Designing a minibinder for a carboxymuconolactone decarboxylase-like protein

How can a small protein cover a surface where greasy and charged groups sit side by side? The site on this bacterial carboxymuconolactone decarboxylase-like domain-containing protein mixes tyrosine, leucine and methionine with lysines and acids, which are costly to bury without a partner.

Target sequence: MNYAKISPKIMNPLYKCYDEIQKCELDQSLILLVEMRTSQINGCAYCCRLHAEMGRKLGIEEEKLDKLPGWFNSRIYNQKEVLALEWCEALTIGLRDKDLNDLRERLEELFSEKELVDLTSAISVMNALNRMAISIGDHS

Starting binder, 69 residues: SPKELSDELKERIEEALEAAEEEEDFNMEYAMGAPILRYYLKKGRNNESEEELEKLIDAVANNDFEADQ

In silico complex, binder last:
Amino acid sequence: MNYAKISPKIMNPLYKCYDEIQKCELDQSLILLVEMRTSQINGCAYCCRLHAEMGRKLGIEEEKLDKLPGWFNSRIYNQKEVLALEWCEALTIGLRDKDLNDLRERLEELFSEKELVDLTSAISVMNALNRMAISIGDHS
Amino acid sequence: SPKELSDELKERIEEALEAAEEEEDFNMEYAMGAPILRYYLKKGRNNESEEELEKLIDAVANNDFEADQ
């Protein structure tokens, strides 16, 4: 389905939220890595392709894009990136079974309150868009 | 090599982004294209062929104006 055309009153605010996240002050390279990783976890091939293309056009290091599926065992990601990737894993896989307190405290040491809200929103919105594309999208 | 953005192209990119914001008619093409165009404006240059840049500007500017798309 072309769900954005079928139900624009619901979908437009969701895309607007995505756009506001891309304009926020949190490091945009970090946001892209997290959105791409979230899409990989969910298995959204369409979103994975789009974010990989965006990352290349934005000049993000190719090695960071290429190694993202194995990020946990790589040393090229900085401290903020590692925490943000841990956060997207925790919020995307088995959330109801996770105790987030320790991870949240570590995030609060490196991210301001606004940055943590924006990061969490980026992950949450990407999960929603992944679900729309995977479930009822017309994408290859 | 990177291609310098002419003042004309910068203005066209800015107009496309502004028009999309005013219409509040967002879709995936806008969502993916707008961040790239903002990045190119910030750097003053782009990584696209001229044809691909024009397509990107048009996609952002024509964000859901036509019912058959």

All structures and binding effects described here are computed predictions, not laboratory measurements.

At the start, the binder's second helix lies across the target's helices, touching target residues that include Y15, Y18, M54 and L58. Its first helix and loops supply further contacts. Each variant is made from the baseline, the best design so far, and compared with it. Changes always refer to binder residues.

1. Does the variant with F26→Y and R38→F retain, exceed or fall short of the baseline's binding? Result: It is predicted to fall short. In the baseline, binder loop residue F26 rests against target Y15 and K16, while R38, on the binder's second helix, forms a salt bridge with target D19. The variant cannot be placed reliably on the target. Either the added hydroxyl or the lost charge could be responsible, and neither change is kept.

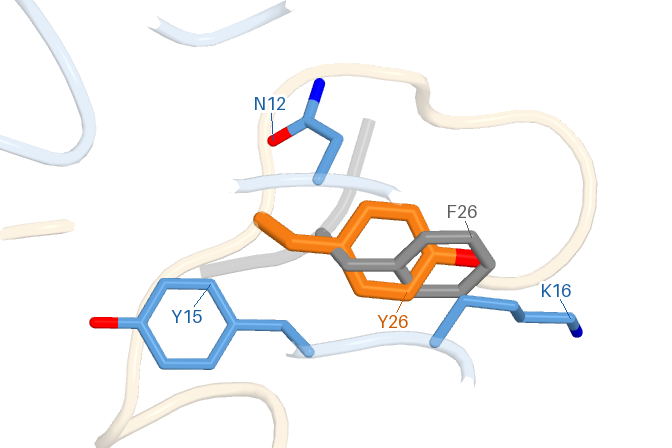
Binder change F26→Y with target N12, Y15 and K16, showing the old side chain in gray, the new one in orange and target residues in blue. Here and below, any dashes link polar atoms that lie close in one sampled model; only those that persist from model to model count as bonds in the text.

2. Do E21→R and D25→S give the target a stronger partner? Result: No, an about equivalent one is predicted. E21, on the binder's first helix, pairs with target K16 and K23 but also lies near the target's acidic D19 and E20. Arginine makes no lasting contact, so the lost attraction and repulsion may cancel. Binder loop position 25 only grazes target N12 with either side chain. The baseline stays.

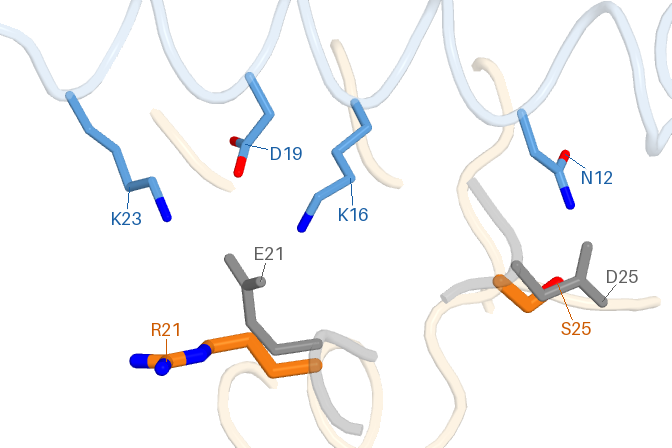
Binder changes E21→R and D25→S with target N12, K16, D19 and K23.

3. Do F26→Q and P35→D compromise binding? Result: Yes, predicted binding is severely compromised. P35, on the binder's second helix, nestles against target Q22 and M54, and the variant has no trustworthy bound arrangement. Aspartate may bring an unwelcome charge to that spot while glutamine removes the loop's aromatic ring, but their effects cannot be separated. Both are dropped.

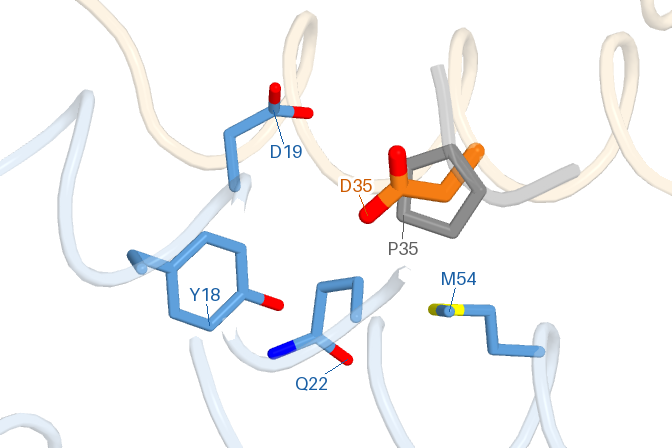
Binder change P35→D with target Y18, D19, Q22 and M54.

4. What are M28→I and A31→G likely to do to binding? Result: Likely diminish it. On the binder's second helix, M28 lies against target Y15 and L50, and A31 against target Y18. The new contacts are uncertain. Isoleucine has less reach than methionine, and glycine removes a methyl group and can loosen a helix, so either might spoil the fit. The baseline stands.

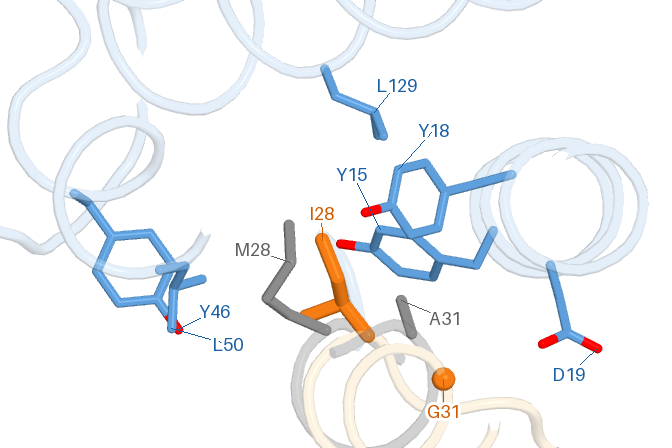
Binder changes M28→I and A31→G with target Y15, Y18 and L50.

5. Assuming the variant with F26→S and Y39→V were built, would it beat the baseline? Result: Probably not; it is expected to fall short. Y39, on the binder's second helix, covers target L58 and hydrogen-bonds to its backbone. Valine's side chain cannot make that bond, and serine offers little of phenylalanine's surface. Either loss could matter, though no dependable complex emerges to show how. Neither change is kept.

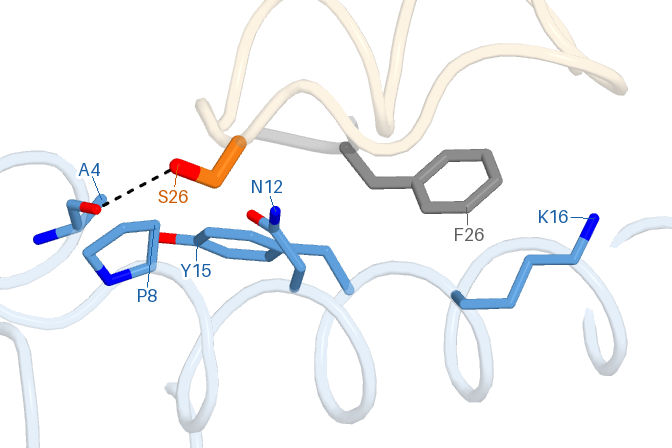
Binder change F26→S with target N12, Y15 and K16.

6. With E21→Q and F26→K, does binding match, exceed or fall short of the baseline's? Result: It is computed to fall short. Glutamine removes the charge that pairs with target K16 and K23, and lysine would put a positive charge near target K16. Poorer charge matching is plausible, but the variant's position on the target is unresolved. Both changes are set aside.

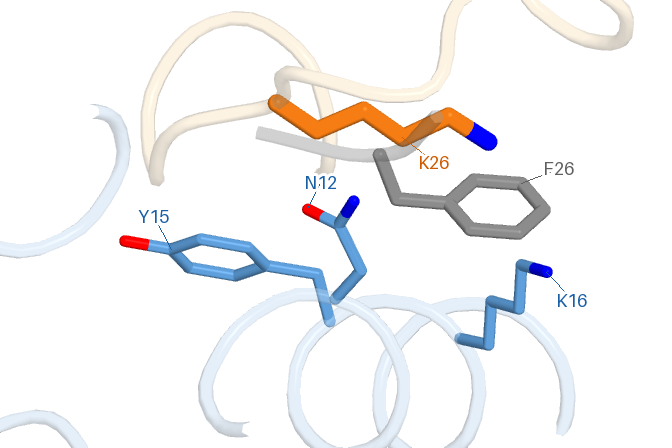
Binder change F26→K with target N12, Y15 and K16.

7. Would F26→G and N27→S give the target a stronger partner? Result: No, a weaker one is predicted. Binder loop residue N27 only brushes target Y15, whereas its neighbor F26 leans on that ring. Losing the phenylalanine seems the likelier cause, although the variant offers no reliable geometry to confirm it. The baseline is unchanged.

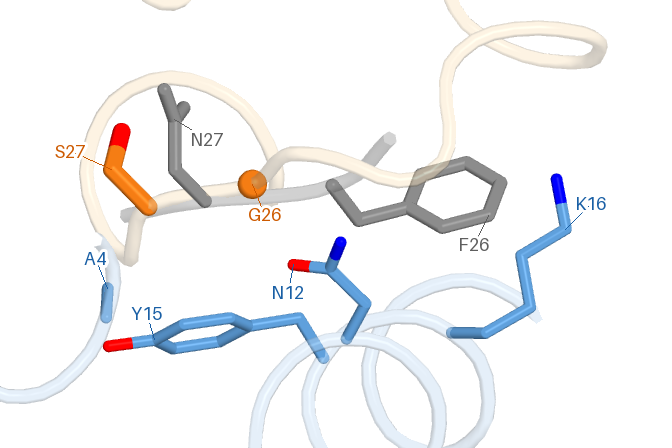
Binder changes F26→G and N27→S with target A4, N12, Y15 and K16.

8. Do F26→R and Q69→V compromise binding? Result: Yes, modelled binding is compromised. Q69, the binder's last residue, has no regular contact with the target, so suspicion again falls on position 26, where arginine may be a poor neighbor for target K16. How this variant would dock is unclear, and the starting design remains the baseline.

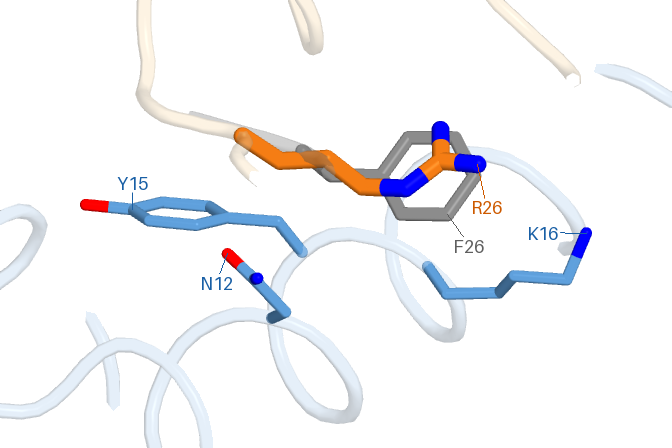
Binder change F26→R with target N12, Y15 and K16.

9. What are P35→R and D68→N likely to do to binding? Result: Likely enhance it. Binder R35 keeps proline's contacts with target Q22 and M54 and extends to target L32. It also hydrogen-bonds to target Y18 and Q22 and forms a salt bridge with target E35, an acid that could help explain why the aspartate variant fares so badly. Binder tail position 68 makes no persistent contact before or after, so arginine is the probable, though unisolated, contributor. Elsewhere, binder M28 gains contact with target Y18, while binder E21 and Y30 let go of target K16 and D19, respectively. Both changes enter the baseline.

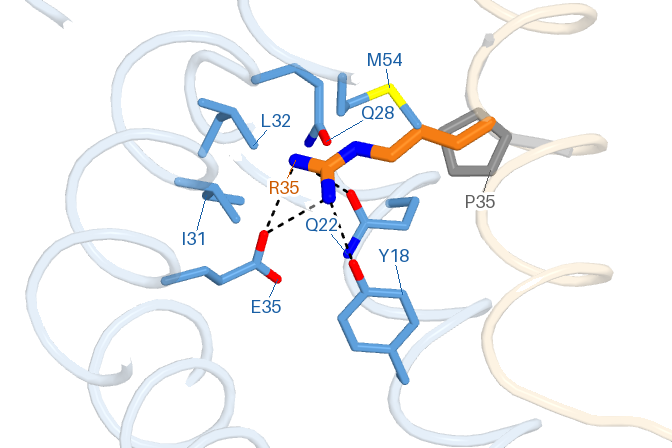
Binder change P35→R with target Y18, Q22, L32, E35 and M54.

10. If the variant with I36→V and N47→V were built, would it beat the baseline? Result: Probably not; they are predicted to be about even. At position 36 on the binder's second helix, valine touches target M54 and K57 just as isoleucine does. Binder loop position 47 trades a hydrogen bond to the backbone of target K57 for packing against that residue, perhaps a fair exchange. Binder R35 also loses its hydrogen bond to target Q22. Neither change is carried forward.

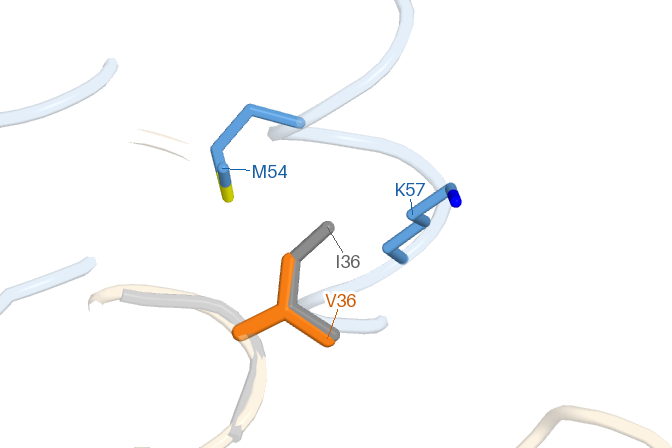
Binder change I36→V with target M54 and K57.

11. Does the variant with A20→E and E24→H retain, exceed or fall short of the baseline's binding? Result: It falls short in the prediction. Binder A20, on the first helix, and E24, in the loop, use their backbones to hydrogen-bond to target K16 and N12, respectively. Neither replacement stays in contact, suggesting that the new side chains shift the main chain. The bond from binder R35 to target Q22 also disappears. The baseline stays.

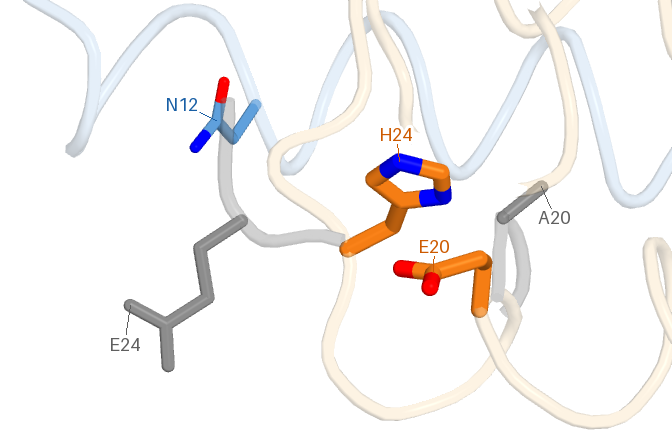
Binder changes A20→E and E24→H with target N12.

12. Do D25→S and F26→N give the target a stronger partner? Result: No, a weaker one is expected. Binder F26 lies across target Y15, K16 and D19, with its backbone bonded to target N12. Asparagine merely skims target A4, N12 and Y15, and binder position 25 remains peripheral. Binder E24 loses its backbone bond to target N12, although binder E21 regains its salt bridge with target K16. Since D25→S appears tolerated in variant 2, the missing ring is the likelier cause. Both changes are dropped.

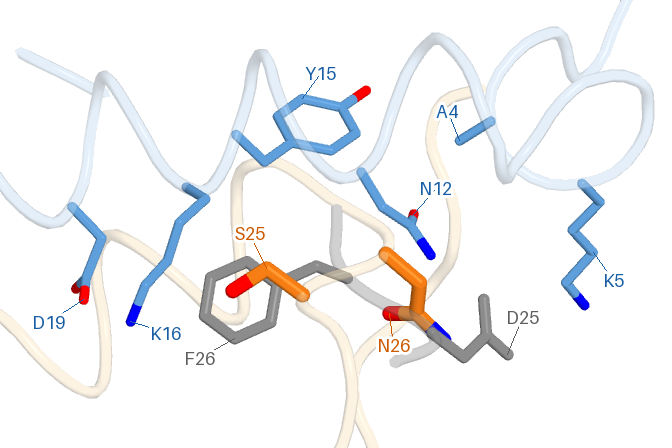
Binder changes D25→S and F26→N with target A4, N12, Y15, K16 and D19.

13. Do M32→G and Y39→Q compromise binding? Result: They don't; they are predicted to strengthen it. On the binder's second helix, M32 fits against target Y18, L50, H51 and M54, whereas glycine hardly reaches target Q22 and M54. Binder Q39 preserves tyrosine's packing and hydrogen bond at target L58. Binder N27, A31 and R35 gain packing against target Y15, D19 and L58, respectively, but R35 loses its hydrogen bonds to target Y18 and Q22, and binder I36 leaves target M54. Less bulk may let the helix settle differently, though the contacts do not clearly explain the gain. Both changes join the baseline.

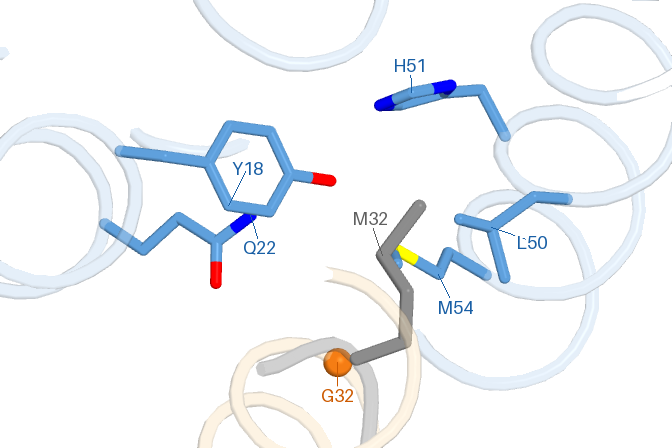
Binder change M32→G with target Y18, Q22, L50, H51 and M54.

14. What are E24→F and D25→P likely to do to binding? Result: Likely diminish it. Binder position 24 goes from grazing target N12 to lying against N12 and K16. Binder position 25 exchanges a hydrogen bond to target N12 for contact with target Y15, K16 and D19. Binder E29 and R35 also pick up target L50 and Q28, respectively. However, binder F26 loses target K16 and D19, and binder N27 loses target Y15, so the new residues may displace a better loop arrangement. Neither is kept.

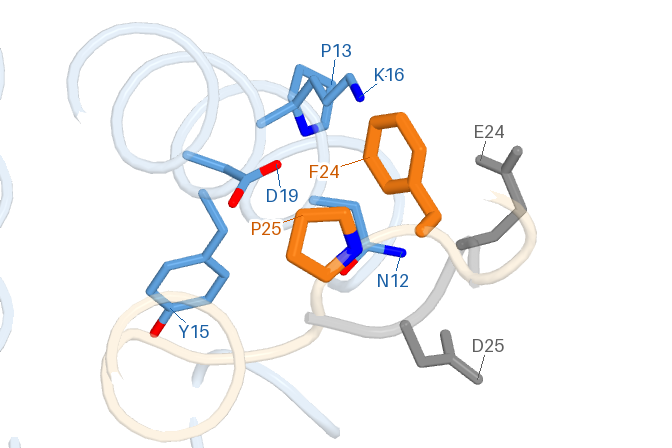
Binder changes E24→F and D25→P with target N12, Y15, K16 and D19, the old binder superimposed on the new pose.

15. Assuming the variant with A31→V and N68→D were built, would it beat the baseline? Result: Probably not; weaker binding is predicted. Valine meets target Y18 and D19 as alanine does, but its bulk may nudge the nearby loop: binder F26 trades packing against target K16 and D19 for N12, and binder N27 slips off target Y15. In the binder's tail, N68 now has a backbone hydrogen bond to target Y46, while aspartate lacks it and sits near the like charge of target E53. Either change could hurt, and the baseline stands.

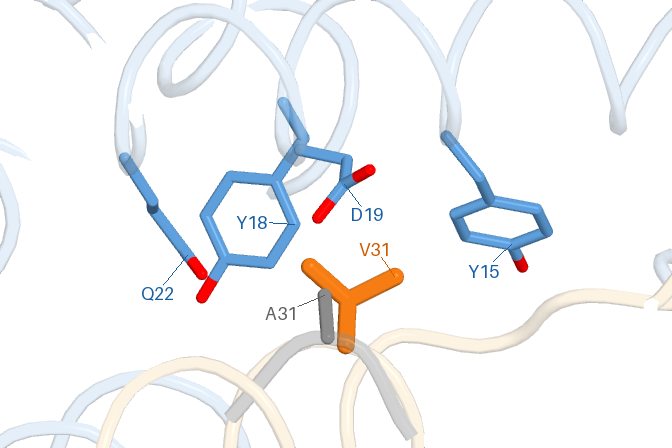
Binder change A31→V with target Y15, Y18, D19 and Q22.

16. With N27→S and E48→L, does binding match, exceed or fall short of the baseline's? Result: It is predicted to exceed it. Binder loop residue E48 scarcely reaches target K57 in this baseline, whereas leucine settles against it, plausibly along the lysine's hydrocarbon stem. Binder S27 touches target Y15 more lightly than asparagine does. Binder R35 gains a hydrogen bond to target Q28, binder R38 bonds to the backbone of target Q22, and binder I36 meets target L58. Binder E29 loses a salt bridge with target R49, and binder N46 a bond to the backbone of target K57. Neither change is tested alone, and both are kept.

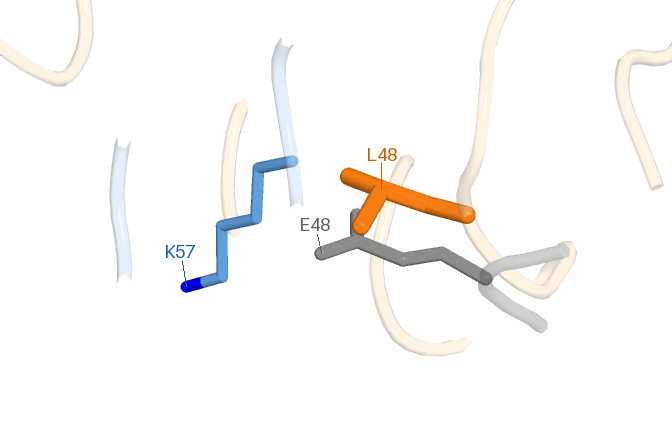
Binder change E48→L with target K57.

Variant 16 is the best design overall, carrying N27→S, M32→G, P35→R, Y39→Q, E48→L and D68→N. It is predicted to bind far better than the starting design, and its interface is modelled with confidence.

Final sequence: SPKELSDELKERIEEALEAAEEEEDFSMEYAGGARILRQYLKKGRNNLSEEELEKLIDAVANNDFEANQ

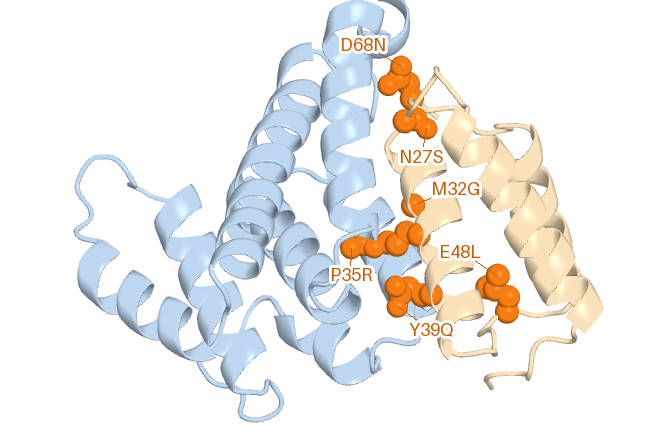
The whole final complex, with the target in pale blue, the binder in pale orange and side chains that differ from the start as orange spheres.

What does this target want from a binder? The predictions favor phenylalanine at binder position 26, against target Y15, K16 and D19. Every variant replacing it fares worse, even with tyrosine, though each also carries another change. Along the binder's second helix, they favor a long, flexible M28 among target Y15, Y18, Y46 and L50, small residues at 31 and 32, and arginines at 35 and 38 to meet target E35 and D19. Binder I36, Q39, Y40 and L48 cover target K57 and L58 with a mix of nonpolar surface and hydrogen bonding.

Binder positions 21, 36 and 47 appear to tolerate some substitution. With the caution that all changes come in pairs, the predictions argue against acids at binder positions 35 and 68, branched side chains at 28 and 31, and rings at 24 and 25 that may disturb the loop holding F26.